Biochemist: How does a small protein cover a long, greasy stretch of helices while satisfying the charges along its edges? That is the problem posed by our target, an HTH arsR-type domain-containing protein.

Target sequence: MDIFSALADPNRRTIIEMLARKGQLSASDIYGRFNVSPPAVSQHLKILRDARLVSVEKKAQQRLYTINPDKFTELESWVRKLQDMWNVRFDRLEKVLSLEKGGKIWKKKI

Starting 80-residue minibinder: GKEEHKKQAKEFIETYEKIMKEPAKLDDLRVFIRGQLLKDKGIKAEAERGEKRRKEIHERLKEYLANGGSVDAARKALLQ

This is the structural model for those sequences.
């Protein structure tokens, strides 16, 4: 149910890419262009909607889906913060690995 | 002694290999979001630099420990 679980599935990432490229698609449009069964498409769209990564608009007798770009910007910022925490750990480890050579960090010339 | 150090070093190198899957998954997710959805053309190169850095650290860690470097110091740096 969390955002990372919603995007971990490669099928759901493909649906998001289709929506980003096409702008707006119905479930029927996604079914016809994505090799996933109709019940699986509906479940994927529910998961994406519950995570607020897509929005749904009811128009006539169709449900039309779009990505939520502001939500993706917020998600990317949070993921970058996690990366920054790893970068701090790598910085500390690199310092330890360099201490036996006079405290200098060796650079490859390539 | 030397055999205990080699065992501890091997175990920590294996730990590093497992742990590095996490920032790799974060890189993949950032490339998808920034590259595909937000059209950031530089994010793939950033992720490639991160992967290269982790591979370089991996090789330097093996050398450091093979030369008798402290397993405990390396573990503390990475896991705290």
């Amino acid at each position: 149910m969390d955002i990372f679980s919603a995007l971990a599935d490669p099928n759901r990432r493909t649906i998001i890419e289709m929506l980003a490229r096409k702008g707006q698609l119905s479930a029927s449009d996604i079914y016809g262009r994505f090799n996933v069964s109709p019940p699986a498409v509906s479940q994927h769209l529910k998961i994406l909607r519950d995570a607020r990564l897509v929005s749904v608009e009811k128009k006539a007798q169709q449900r039309l889906y779009t990505i939520n770009p502001d939500k993706f910007t917020e998600l990317e910022s949070w993921v970058r913060k996690l990366q920054d925490m790893w970068n701090v750990r790598f910085d500390r480890l690199e310092k330890v690995l360099s201490l036996e050579k006079g405290g200098k960090i060796w650079k490859k010339k390539i | 002694g030397k055999e205990e150090h080699k065992k501890q070093a091997k175990e920590f190198i294996e730990t590093y290999e497992k742990i590095m899957k996490e920032p790799a998954k974060l890189d993949d997710l950032r490339v998808f979001i920034r590259g595909q959805l937000l059209k950031d053309k530089g994010i793939k190169a950033e992720a490639e630099r991160g992967e290269k850095r982790r591979k370089e650290i991996h090789e330097r860690l093996k050398e450091y420990l093979a030369n008798g470097g402290s397993v405990d110091a390396a573990r503390k740096a990475l896991l705290q």

Structural biologist: Every structure and change in binding here is computed, not measured. Mutations are always in the binder, and each design builds on the incumbent, the best so far.

Biochemist: Take I19->L + R60->V. I19 touches target W86; R60 touches target L97 and hydrogen-bonds to S98 and the E94 backbone. Does this cost us binding?

Structural biologist: No, predicted binding holds, and the start remains the incumbent. Both new residues keep the nonpolar contacts, so the lost hydrogen bonds appear dispensable.

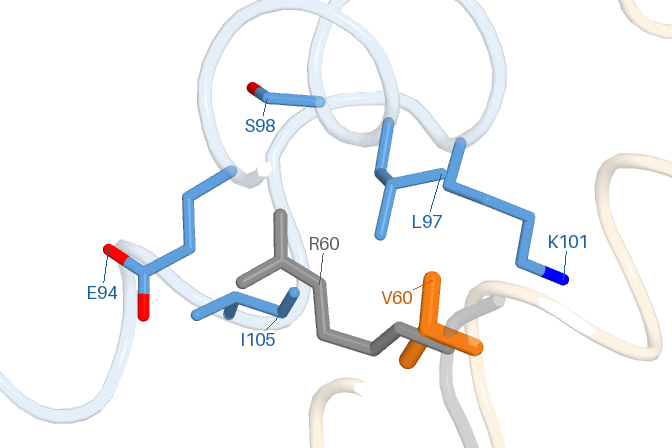
R60->V beside target E94, L97 and S98, with the old side chain gray, the new one orange and target residues blue. These views use one predicted model apiece and draw its polar contacts as dashes; a bond that most other predictions lack is treated as absent in the text.

Biochemist: What does E22->F + P23->N + E56->A do to the complex? E22 touches target W86, P23 meets target Q83, W86 and F90, and E56 has no steady partner.

Structural biologist: Nothing notable is predicted, so the incumbent stays. F22 adds target L82 and N23 keeps proline's partners; the extra packing apparently counts for little.

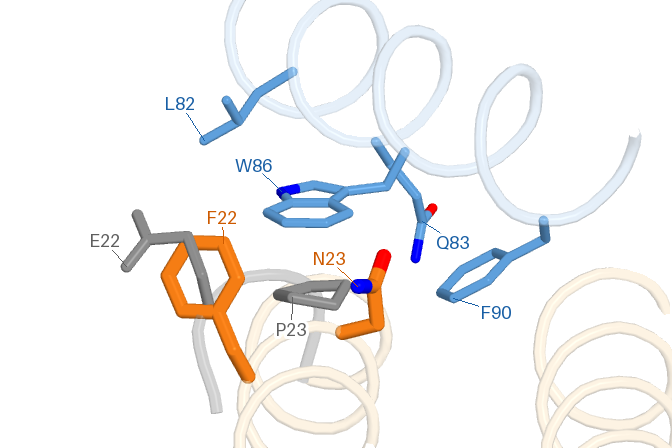
P23->N + E22->F with target L82, Q83, W86 and F90.

Biochemist: L37 rests on target I16 and F72, A77 on target R92 and L93, and R60 has its hydrogen bonds. Briefly: L37->E + R60->P + A77->G and binding?

Structural biologist: The prediction is severe impairment, and the design is dropped. No reliable bound arrangement emerges. Charge on a greasy patch, or proline and glycine destabilizing helices, could be responsible.

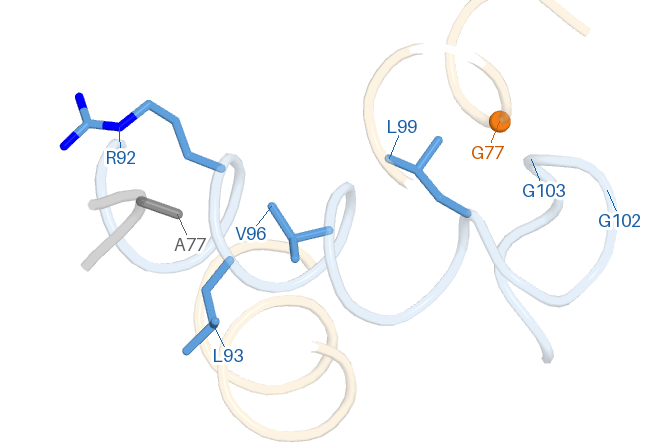
A77->G laid onto the earlier design's pose, near target R92, L93 and V96.

Biochemist: Would you call E22->F + K55->Q + E63->A stronger or weaker? Only E22 has a steady partner, target W86.

Structural biologist: Neither; predicted binding is comparable, and nothing carries forward. F22 simply touches target W86, again suggesting that a ring here offers little.

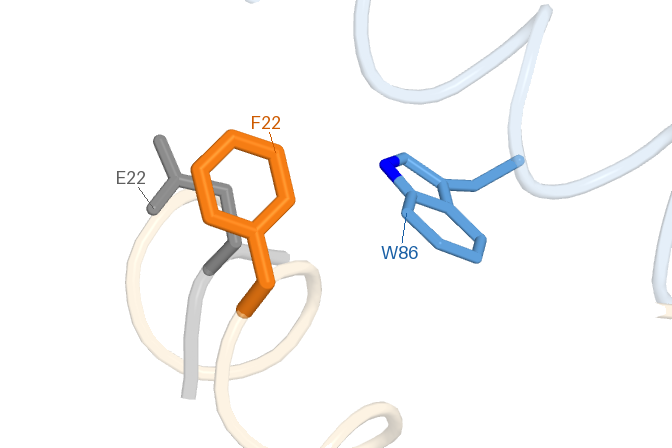
E22->F beside target W86.

Biochemist: R34 forms a salt bridge with target E76, L37 covers target I16 and F72, and L38 grazes target T73. Which describes R34->M + L37->H + L38->F, stronger or weaker?

Structural biologist: It is modelled as equivalent, leaving the incumbent in place. M34 still touches target E76, while H37 and F38 lack steady partners. The contacts don't explain why these losses are tolerated.

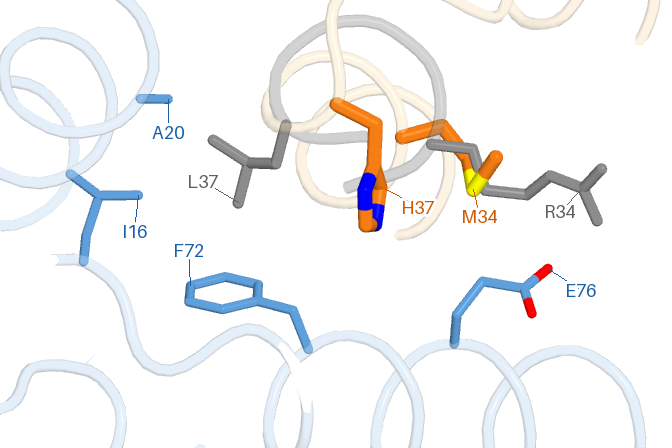
L37->H + R34->M with target I16, A20, F72 and E76.

Biochemist: Does L26->V + L29->V cost anything? L26 lies against target V79, L82 and Q83, and L29 against target F4, L7 and V79.

Structural biologist: No cost is predicted, nor any gain, so the leucines stay. The shorter valines lose target V79 and L7, but their remaining contacts seem sufficient.

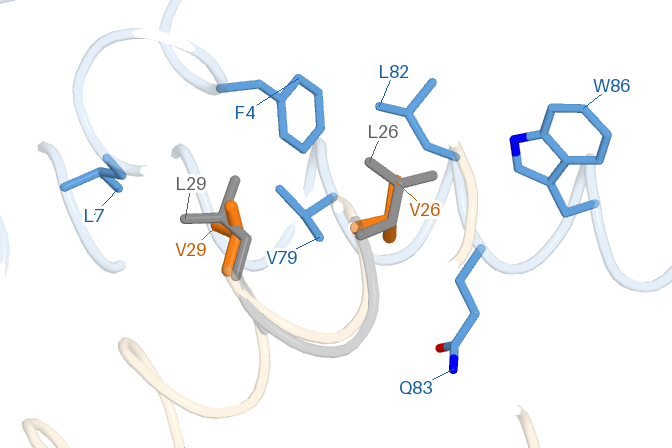
L26->V + L29->V with target F4, L7, V79, L82 and Q83.

Biochemist: Y16 touches target L93; P23 meets target Q83, W86 and F90; A77 meets target R92 and L93. What does Y16->F + P23->Q + A77->Q do to the complex?

Structural biologist: It greatly strengthens the modelled complex and becomes the incumbent. F16 adds target F90, Q23 hydrogen-bonds to target Q83 while keeping both aromatic partners, and Q77 trades target L93 for V96. Elsewhere, binder D28 gains a salt bridge to target R13. Better packing or removing a helical proline may help, but no mutation is isolated.

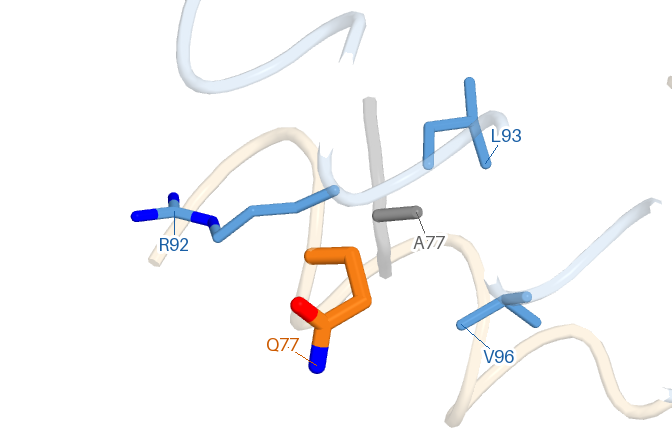
A77->Q with target R92, L93 and V96.

Biochemist: R53 pairs with target D91 and E94, L61 touches target L97, and Q77 meets target R92 and V96. Briefly: R53->A + L61->F + Q77->S?

Structural biologist: It impairs predicted binding and is set aside. F61 adds target L93, but A53 loses both salt bridges, S77 loses target V96, and binder D28 loses its bridge. Those losses plausibly outweigh the gain.

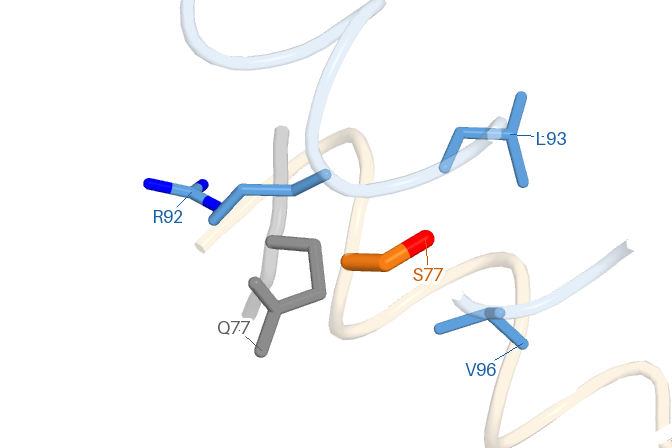
Q77->S with target R92, L93 and V96.

Biochemist: Would D28->R + E63->R + G68->N be stronger or weaker? D28 pairs with target R13; the others lack steady contacts.

Structural biologist: Weaker, by prediction, so the incumbent stands. None of the new residues holds the target. Replacing an acid with a positive charge near target R13 is a likely cause.

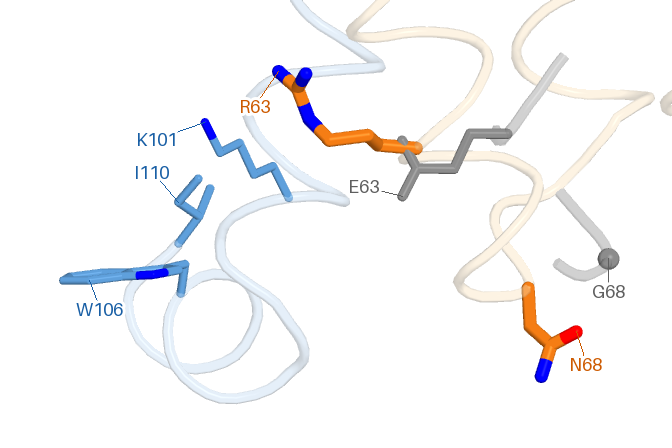
E63->R + G68->N with target K101, W106 and I110.

Biochemist: Neither G1 nor L38 steadily touches the target. Is G1->S + L38->M stronger or weaker than the incumbent?

Structural biologist: A stronger binder is predicted, and both mutations carry forward. M38 reaches target T73, while S1, in a loop, has no partner. Binder L29 also gains target L75, and binder I57 regains target F90. Flexible methionine may fit this edge better.

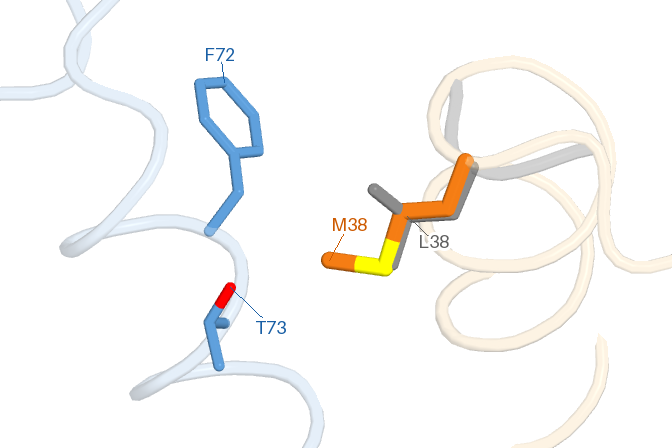
L38->M with target F72 and T73.

Biochemist: Does D28->S + I57->V cost us anything? D28 bridges to target R13, and I57 sits against target F90, L93 and E94.

Structural biologist: Yes, computed binding falls, so neither is kept. The bridge disappears and V57 reaches only target L93. Either loss could matter.

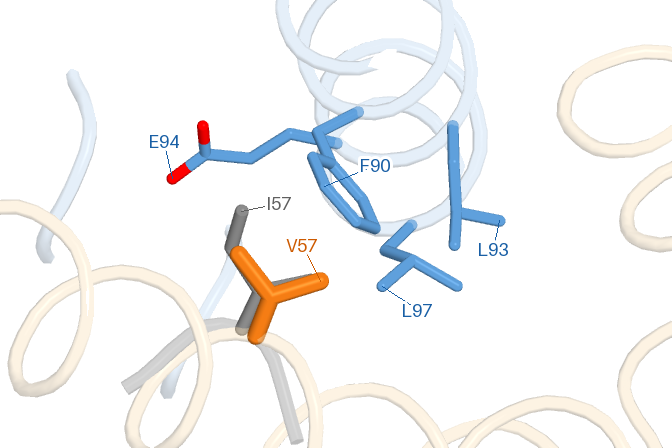
I57->V with target F90, L93, E94 and L97.

Biochemist: R30 pairs with target E76 and meets V79, R80 and Q83. I33 touches target F72, L75 and E76; Q77 meets target R92 and V96. What does R30->K + I33->Y + Q77->W do?

Structural biologist: It sharply weakens the predicted complex and is discarded. K30 keeps only a hydrogen bond to target Q83, Y33 loses target L75, and W77 keeps glutamine's partners. Binder D28 and M38 also disengage, suggesting that the first helix sits less well.

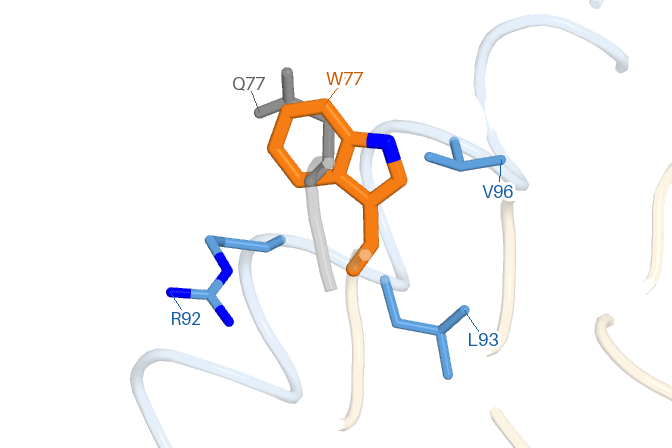
Q77->W with target R92, L93 and V96.

Biochemist: R30 has those same partners, L37 touches target I16, E17 and F72, and A73 brushes target V96. Briefly: R30->H + L37->V + A73->S and binding?

Structural biologist: No real effect is predicted; the incumbent remains. H30 hydrogen-bonds to target E76 and Q83, perhaps standing in for arginine. V37 keeps only target F72, and S73 stays marginal.

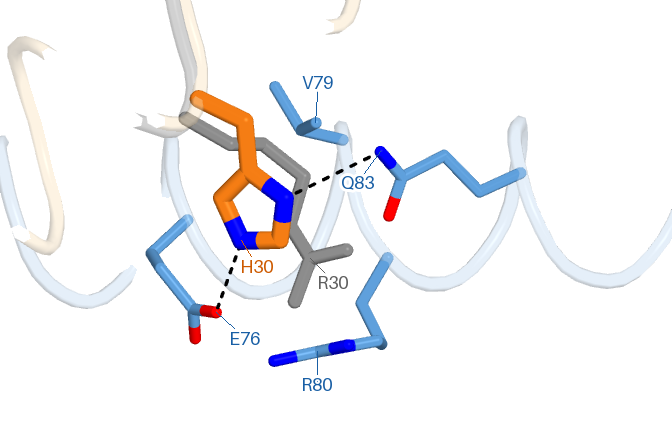
R30->H with target E76, V79, R80 and Q83.

Biochemist: Would Q23->F + L37->Y be stronger or weaker? Q23 hydrogen-bonds to target Q83 and touches W86 and F90; L37 covers target I16, E17 and F72.

Structural biologist: Much weaker in the prediction, so it is not adopted. F23 adds target N87 but loses the hydrogen bond, Y37 moves to target I67 and P69, and binder D28 loses its bridge. The rings may be shifting the helix.

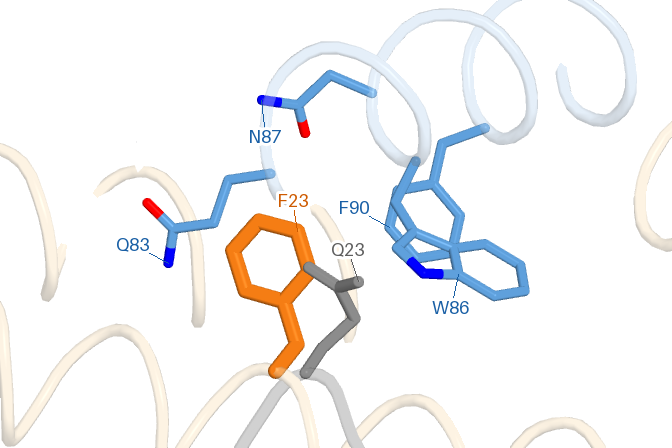
Q23->F with target Q83, W86, N87 and F90.

Biochemist: F32 lies on target R13, I16 and E17, M38 touches target T73, and L79 makes a backbone hydrogen bond with target R89. Is F32->Q + M38->H + L79->Y stronger or weaker?

Structural biologist: A far weaker binder is expected, and the incumbent holds. Q32 only skims target E17, and H38 and Y79 have no steady partners. Losing the phenylalanine's broad nonpolar face may contribute.

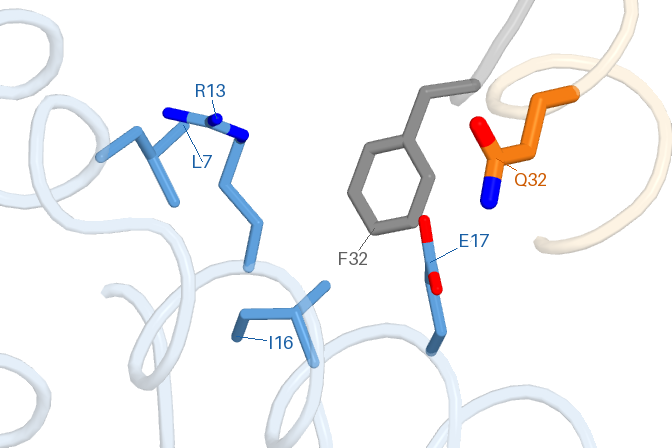
F32->Q with target L7, R13, I16 and E17.

Biochemist: Does I19->A + A74->R cost binding? I19 touches target W86 and F90; A74 just grazes target L93 and V96.

Structural biologist: Yes, predicted binding drops, and neither is retained. A19 keeps both partners, but R74 finds none, and binder Q77 loses target R92. Arginine's bulk may displace the third helix.

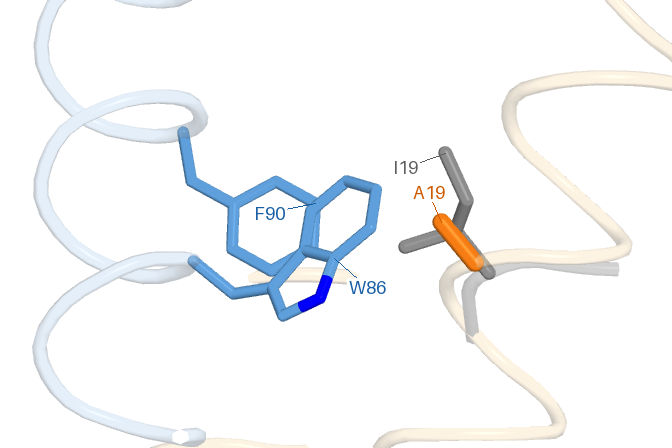
I19->A with target W86 and F90.

Biochemist: Which design comes out best overall?

Structural biologist: The one carrying G1->S + Y16->F + P23->Q + L38->M + A77->Q, predicted to bind far better than the start, with a confidently modelled interface.

Its sequence: SKEEHKKQAKEFIETFEKIMKEQAKLDDLRVFIRGQLMKDKGIKAEAERGEKRRKEIHERLKEYLANGGSVDAARKQLLQ

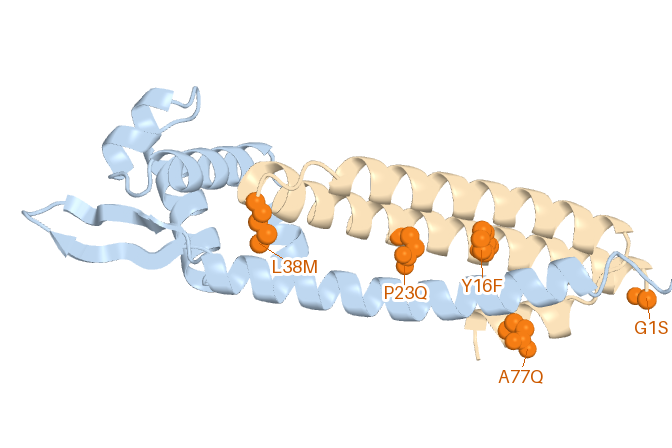
The whole final complex, target pale blue and binder pale orange, with side chains that differ from the start as orange spheres.

Biochemist: So what does this target want from a binder?

Structural biologist: The predictions favor nonpolar coverage of two regions. Binder F16, I19, I57 and L78 cover target W86, F90 and L93. Binder L29, F32 and I33 cover target F4, I16, F72 and L75, with flexible M38 alongside.

They also favor matched polar partners: binder Q23 with target Q83, binder Q77 with target R92, a positive binder R53 facing target D91 and E94, and an acidic binder D28 facing target R13. Every design that loses that last bridge fares worse.

Binder positions 22, 26 and 34 seem tolerant, and 37 accepts histidine or valine. The predictions disfavor designs with rings at binder 23 or 33, a polar residue at 32, a smaller one at 57, arginine at 74, or added helix breakers. Those mutations all come with others, so each warning is an inference.